# Recognition of a lipoyl-binding domain by a minibinder

The starting design was an 82-residue minibinder set against the lipoyl-binding domain of the glycine cleavage system H protein from Aromatoleum aromaticum.

Target: SLTIGVTDHAQEALGDVVFLELPEAGRQLAAGEACAVIESVKAASDIYAPVDGEVIASNQDAVDAPESVNADAYAAWLFKLK

Starting design: GLRVEVFLENEDENSPPIDIWMIMEFDEDVDSMSVSEFKAFREEEAEELKESIKGLSDSNIDTILDRFDEAFEAKLEYIKNQ

Modelled complex:
């Protein structure tokens, strides 16, 4: 399985994260396909799938508390693929 | 098990790139494999990985495969020295 998140460099560049839109479990993704949105006070950016795969989980805790991405980008995983 | 950590640039050429991390986890009991079994496992996994990332930029493909190769070579050396 694969787990995906944004780096500490990315969260610093974005600023305060206010929204996440994550792919639904069961969705089939192609490598390079836009599959999530991360929005800060400064900008909204797409996150692209790094491999072909099926979404097996998205992190609802991160959706509910987007500032967790700024607090610890490695702990705030976004979604998992198989 | 075997864990491979990779850092990638986002694929969106029309926005500032959002760097991502991904963790590939292989649940197989690789420490119990023979050298021959591990080499066959690696070849199979590398073939599947190459197919699943064909949609990415050449730079991101190279980064993923380099990290995969580094992790699998390190594990191979560990297995040889058991």
């Amino acid at each position: 399985s694969l787990t995906i998140g944004v780096t500490d460099h990315a969260q610093e560049a974005l600023g305060d994260v206010v929204f996440l839109e994550l792919p639904e479990a069961g969705r089939q993704l192609a490598a390079g396909e836009a599959c999530a949105v991360i929005e800060s006070v400064k900008a909204a950016s797409d996150i692209y799938a790094p491999v072909d795969g099926e979404v097996i989980a998205s992190n609802q805790d991160a959706v509910d508390a987007p500032e967790s991405v700024n607090a610890d980008a490695y702990a705030a995983w976004l979604f998992k693929l198989k | 098990g075997l864990r491979v950590e990779v850092f990638l640039e986002n694929e969106d050429e029309n926005s500032p790139p959002i760097d991502i991390w991904m963790i590939m986890e292989f649940d197989e009991d690789v420490d119990s494999m023979s050298v021959s079994e591990f080499k066959a496992f690696r070849e199979e996994e590398a073939e599947e990985l190459k197919e699943s990332i064909k949609g990415l930029s050449d730079s991101n493909i190279d980064t993923i495969l380099d990290r995969f190769d580094e992790a699998f070579e390190a594990k191979l050396e560990y297995i040889k020295n058991q």

All structures were computed, and every outcome reflects a prediction of the interface, with no affinity measured.

The binder's second strand ran alongside a target strand, with backbone hydrogen bonds from W21, I23 and E25 to target G5, T3 and S1. W21 also nestled among target residues 3 to 7, Y74 and W77. The preceding loop reached target L14, D46 and Y48, while the end of the first helix and the loop after it met target A31 and P50 to D52. Residues below belong to the binder unless labelled as the target's.

## The helix end and the central tryptophan

Variant 1 was E51D+G55D. E51 had only grazed target D52, and G55 target A31. The predicted binding call was a loss against the starting design. Both contacts stayed marginal and explained little, though aspartate may have suited the loop less well than flexible glycine.

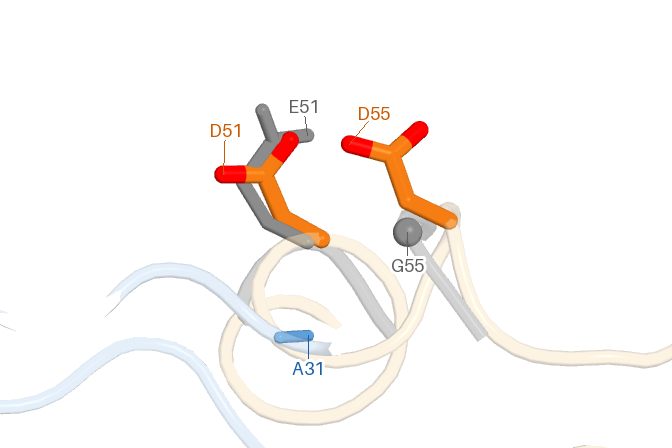
E51D and G55D near target A31, with old side chains gray, new ones orange and target residues blue, as in all close-ups. Dashes in these pictures mark polar contacts in a single prediction; some don't hold up in repeat predictions, and the text doesn't count them.

Variant 2, D12L+W21D, replaced the tryptophan and an aspartate that hydrogen-bonded to target Y48 near the like charge of target D46. The pair greatly weakened predicted affinity. The binder adopted a different pose, with D21 off the target and L12 just brushing target S1. Losing the broad aromatic surface was the likeliest cause, although it was not tested alone.

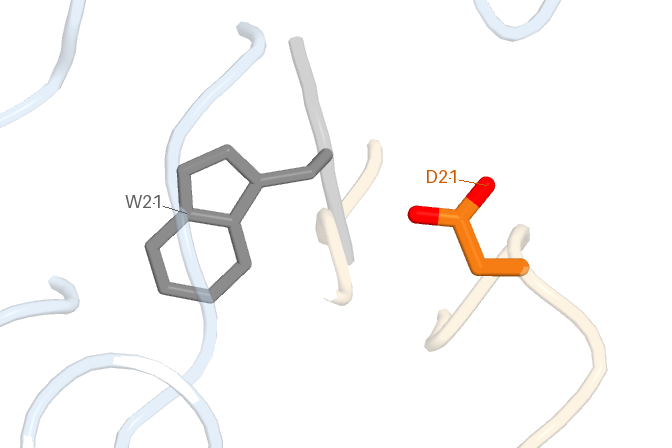
W21D, with the old binder laid onto the new pose and no target residue close enough to draw.

## The loop and its flanking contacts

Variant 3 was N10G+P17A. N10 had leaned on target Y48 and hydrogen-bonded to the backbone of target D46, while P17 had no lasting contact. After these mutations, predicted affinity was higher, and the variant became the running best. G10 lost contact and A17 only skimmed target D46 and Y48, but I18 gained target A10 and I47, and I20 gained target I4. A more pliable loop may have let these hydrophobic neighbours settle in.

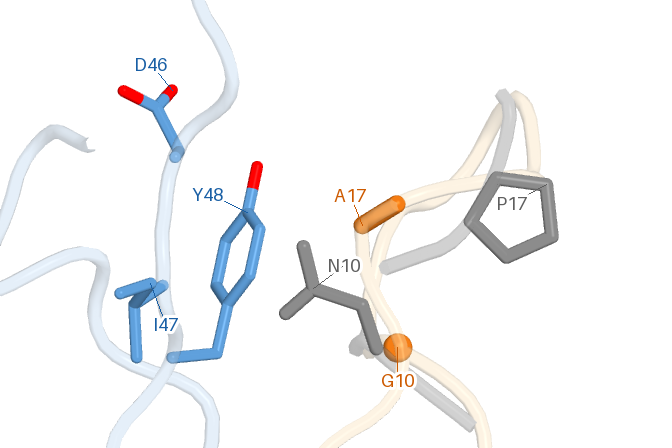
N10G and P17A beside target D46, I47 and Y48.

Variant 4, F7G+A17I+S52W, changed F7, which rested on target T7, the lightly engaged A17, and S52, whose backbone bonded to target D52. The predicted call was a large loss. W52 reached target L2 and V51, but G7 and I17 made no lasting contact, and I53 and L56 lost target V51 and A31 respectively. The bulky ring may have displaced the helix end, while glycine may have weakened the first strand.

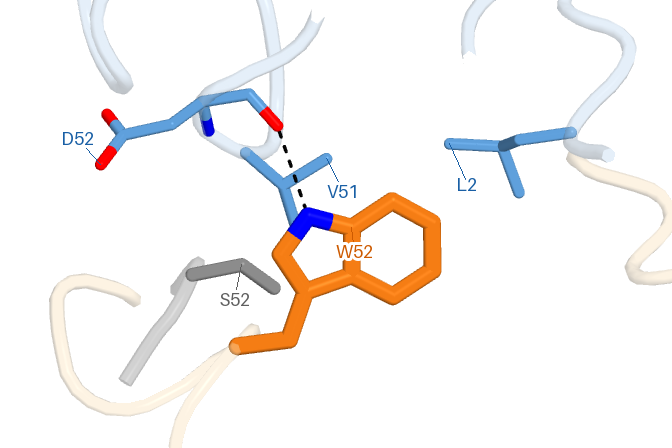
S52W with target L2, V51 and D52.

Variant 5 was I18V+I23R+E28T. I18 had touched target V6, A10, L14, S45 and I47, I23 paired through its backbone with target T3, and E28 was clear of the target. Together they left predicted affinity about as it was, and the running best stood. V18 touched target V6 and I38, and R23 kept the pairing, suggesting that neither isoleucine was essential.

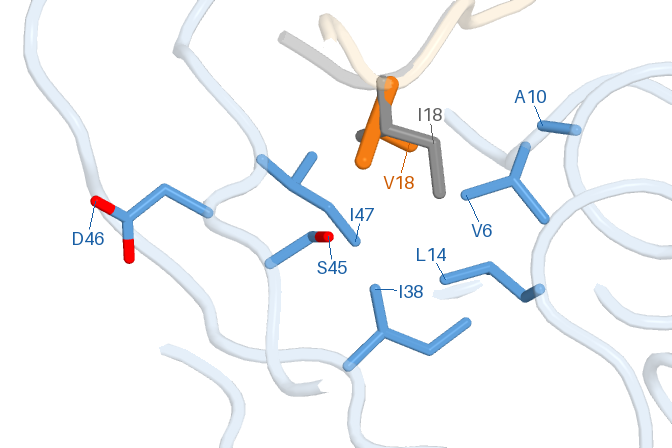
I18V among target V6, A10, L14, I38 and S45 to I47.

Variant 6, E5A+S52D+I53M, altered the noncontacting E5, the backbone-bonded S52, and I53, which lay against target V51. Afterwards, predicted affinity was lower. The new aspartate kept the backbone bond but brought its charge close to target D52, and M53 only grazed target A31, P50 and V51. Charge repulsion was a plausible cause.

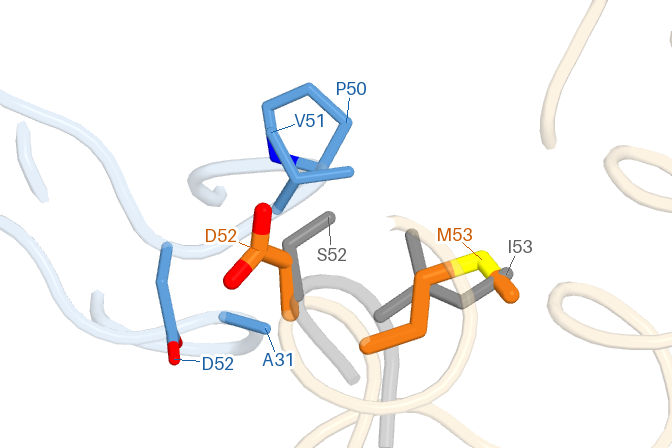
S52D and I53M facing target A31, P50, V51 and D52.

## The paired strand and its surroundings

Variant 7 was R3L+E11V+I20L. R3 had no lasting contact, E11 lay on target Y48, and I20 on target I4 and P50. The predicted call was a loss. V11 stayed on target Y48, and L20 added target V6 and I47, but I18 lost target A10 and I47. Leucine's different branching may have rearranged the hydrophobic cluster without improving its fit.

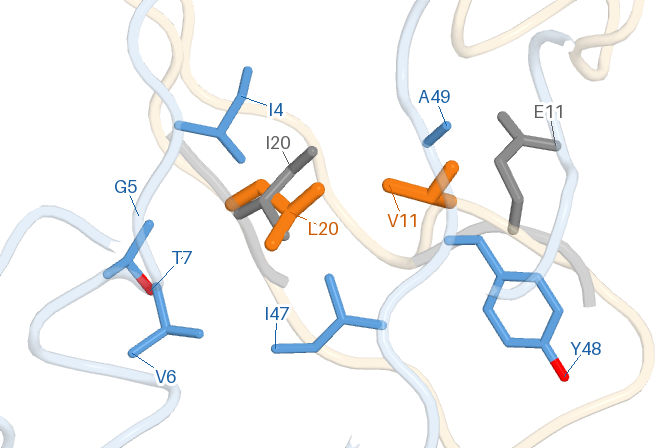
I20L and E11V with target I4 to T7 and I47 to A49.

Variant 8, E25Y+L56F, replaced E25, backbone-paired with target S1, and L56, which sat against target A31 and P50. The pair sharply weakened predicted affinity. Y25 preserved the pairing, but F56 retained only target P50, while E11 lost target Y48 and I20 lost target I4. A rigid ring at position 56 may have fitted poorly enough to shift the binder.

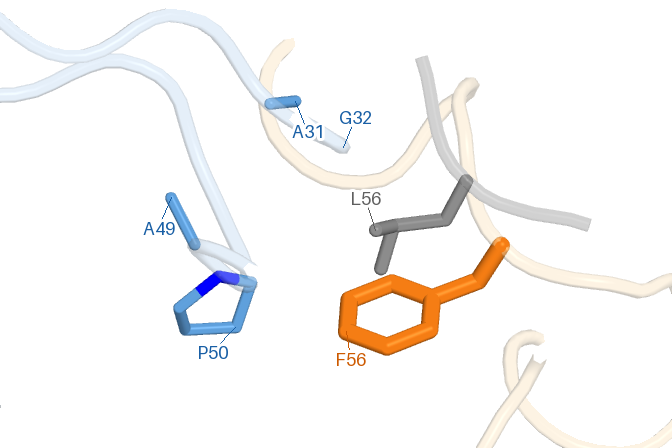
L56F beside target A31, G32, A49 and P50.

Variant 9 was R3V+D19Y+S52L. R3 was out of contact, while D19 and S52 made backbone bonds to target T7 and D52 respectively. With these mutations, predicted affinity was much lower. Both bonds survived, and Y19 reached target H9, but I18 lost target A10 and I47, and I20 lost target I4. Added bulk at the edges may have loosened the packing between them.

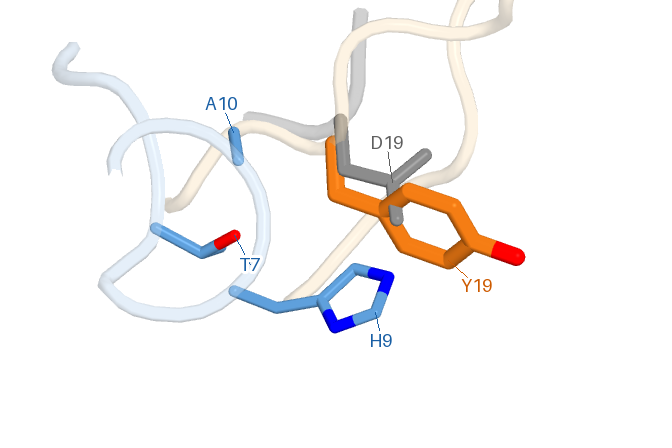
D19Y with target T7, H9 and A10.

## The loop along the target helix

Variant 10, F7L+I18K+S52P, changed the residues resting on target T7, filling the patch around target V6 and L14, and bonding to target D52, respectively. The predicted call was a large loss. L7 only brushed target T7 and Y74, K18 lost contact, and P52 kept the backbone bond. A charge probably suited the largely nonpolar patch poorly, and proline may have strained the helix.

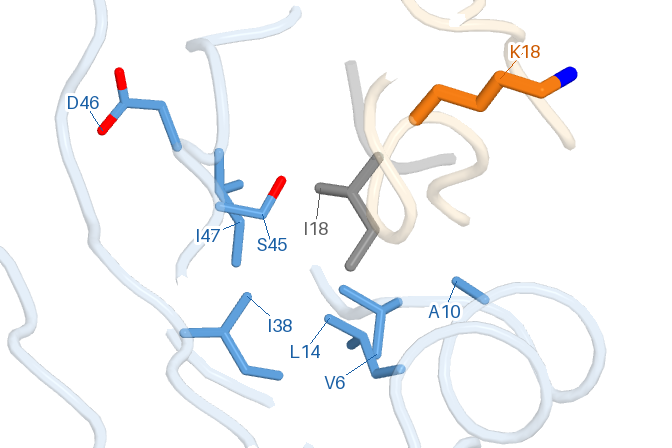
I18K with target V6, A10, L14, I38 and S45 to I47.

Variant 11 was E11P+I18A+E25D. E11 had lain on target Y48, I18 in that same nonpolar patch, and E25 alongside target S1. The combination improved predicted affinity and became the running best. P11 and A18 both met target Y48, and D25 kept the pairing. P16 now rested on target H9 and A13, and A17 on target L14, although W21 lost target T7. A smaller residue 18 and a stiffening proline may have reseated the loop against the target helix.

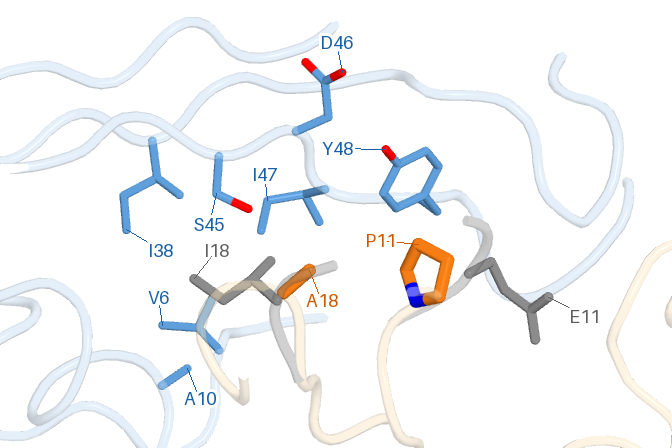
I18A and E11P with target V6, A10, I38 and S45 to Y48.

Variant 12, N14S+E51K, changed a loop residue with no lasting contact and a helix residue that grazed target D52. After both, predicted affinity was about the same, and the running best stayed. S14 remained clear of the target, and K51 formed no salt bridge with target D52, perhaps being too peripheral to profit from the opposite charge.

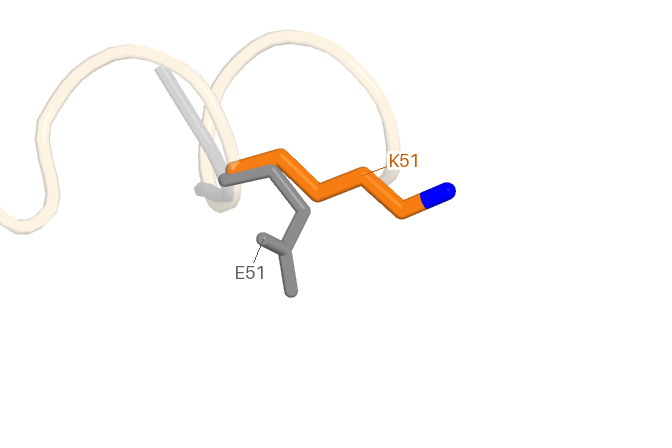
E51K, with no target residue close enough to draw.

## The strand's side chains and the interface rim

Variant 13 was P16S+D19Y+M22N. P16 had touched target H9 and A13, D19 target T7, and M22 target L2 and P50. The predicted call was a large loss. The binder could not be placed reliably, so new contacts were unknown. Polar residues had replaced two nonpolar contacts, a possible cause, but D19Y had also appeared in an earlier losing variant.

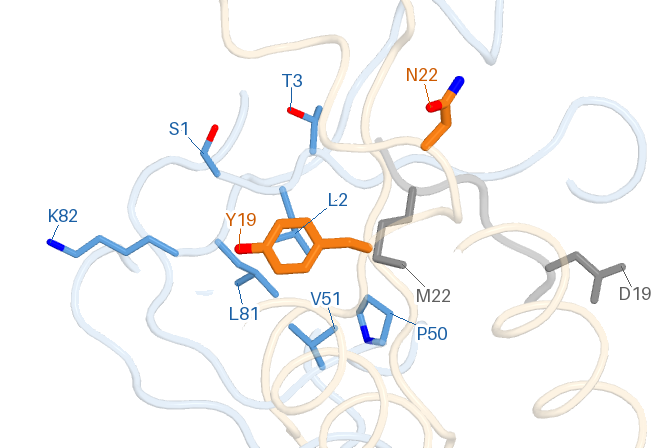
D19Y and M22N laid onto the earlier design's pose, with target S1 to T3, P50, V51, L81 and K82.

Variant 14 was I23R+V30I+I64V. I23 paired with target T3 and by now also touched target Y74, V30 was out of contact, and I64 skimmed target P50. These left predicted affinity essentially unchanged and were not carried forward. R23 lost target Y74 but kept the pairing, and neither I30 nor V64 made lasting contact. Position 23 again seemed to contribute mainly through its backbone.

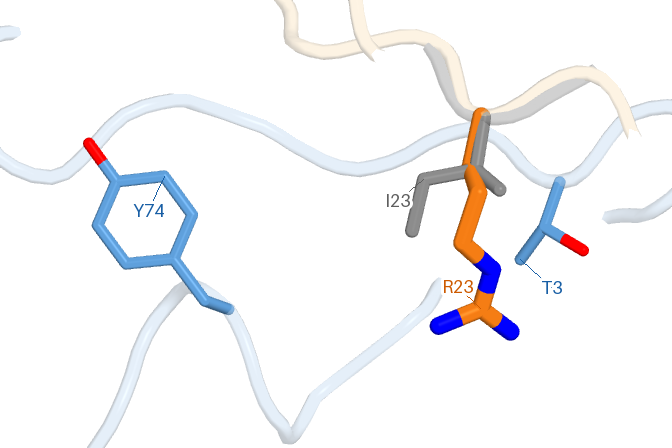
I23R beside target T3 and Y74.

Variant 15, E5S+P16A+I53V, trimmed residues lying on target Y74, on target H9 and A13, and on target V51, respectively. Afterwards, predicted affinity was about the same, leaving the running best in place. S5 lost contact, A16 kept target H9, and V53 lightly met target A31, P50 and V51, while W21 regained target T7. These rim positions apparently tolerated smaller side chains.

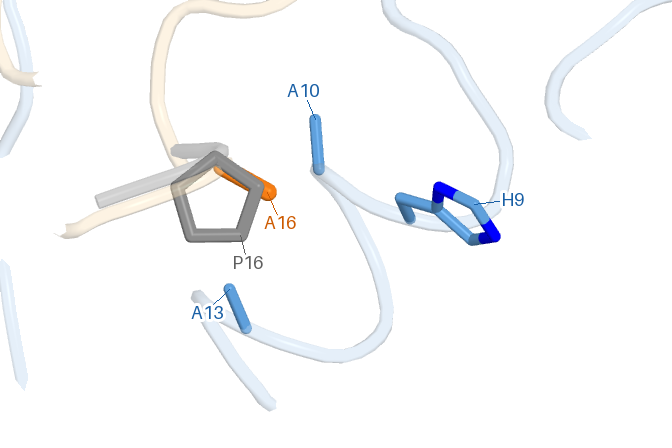
P16A with target H9, A10 and A13.

Variant 16, A17I+I53Y, enlarged the residues touching target L14 and V51. The predicted call was a large loss. I17 added target A13 and S45, and Y53 stayed on target V51, but A18 lost target Y48. Isoleucine may have pushed the loop out of place, consistent with variant 4, though neither variant isolated it.

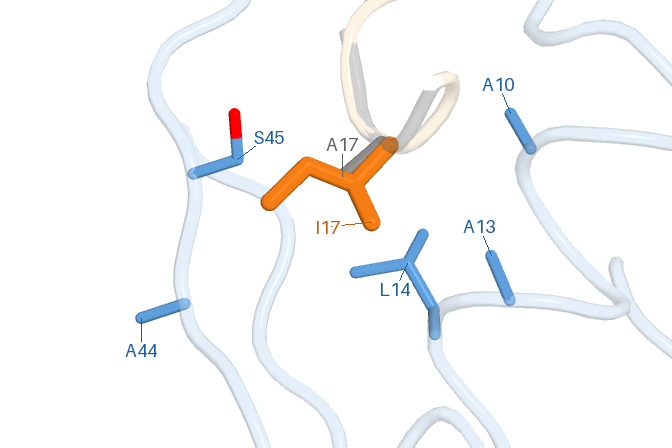
A17I among target A10, A13, L14, A44 and S45.

Variant 17 was M22N+I23V. M22 had lain against target L2 and P50, and I23 against target Y74 while pairing with target T3. The pair greatly weakened predicted affinity. As in variant 13, no dependable pose emerged. Since position 23 had tolerated arginine, suspicion fell on the shared M22N, which put a short polar amide where a hydrophobic side chain had fitted.

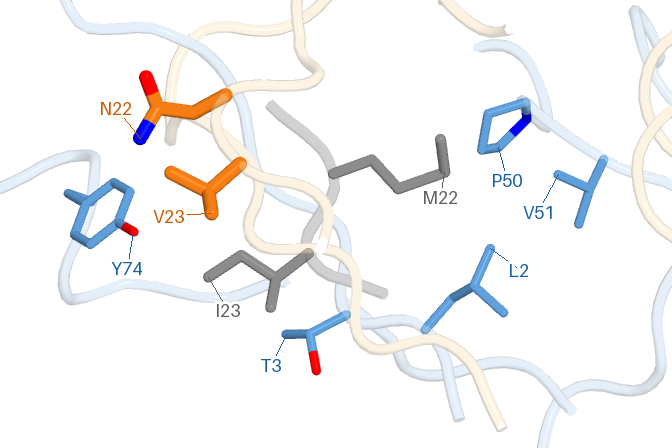
M22N and I23V laid onto the earlier design's pose, with target L2, T3, P50, V51 and Y74.

Variant 18, V6L+S15R, changed two residues without lasting target contacts. After these mutations, predicted affinity was much lower. L6 grazed target P50, R15 formed a salt bridge with target D46, and P16 made a backbone bond to that same residue. However, P16 left target H9 and A13, and A17 left target L14. The new polar contacts may have drawn the loop away from a better seat on the helix.

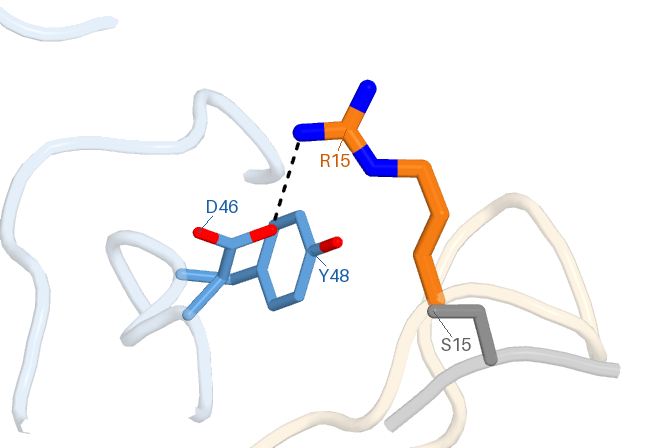
S15R near target D46 and Y48, with the old binder laid onto the new pose.

## The interface as a whole

The overall best was variant 11, carrying N10G+E11P+P17A+I18A+E25D. Its interface was modelled with confidence, and it was predicted to bind far better than the starting design.

Final design: GLRVEVFLEGPDENSPAADIWMIMDFDEDVDSMSVSEFKAFREEEAEELKESIKGLSDSNIDTILDRFDEAFEAKLEYIKNQ

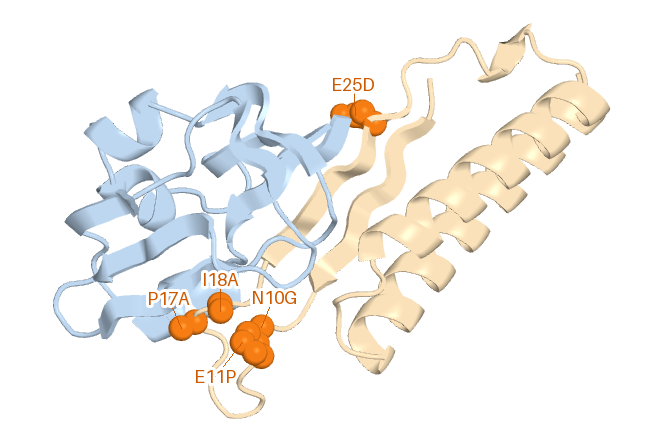
The final complex, with the target pale blue, the binder pale orange and side chains that differ from the start as orange spheres.

Because mutations came in groups, preferences at single positions remained inferences. The predictions favored a core of backbone pairing from positions 19, 21, 23 and 25 to target T7, G5, T3 and S1. Along it, they favored tryptophan at 21, reaching target Y74 and W77, and hydrophobic I20 and M22 against target I4, L2 and P50, with F7 retained over target T7. Position 23 accepted arginine.

In the loop, the predictions favored glycine at 10 and compact nonpolar residues: P11 and A18 on target Y48, proline or alanine at 16 on target H9, and A17 on target L14. At the helix end, they favored serine at 52, isoleucine or valine at 53 and leucine at 56.

They disfavored variants with polar replacements at 21 or 22, lysine at 18, an acid at 52 facing target D52, or extra bulk at 17, 19, 52, 53 or 56. Even a new salt bridge went unrewarded in the predictions when the loop left the target helix.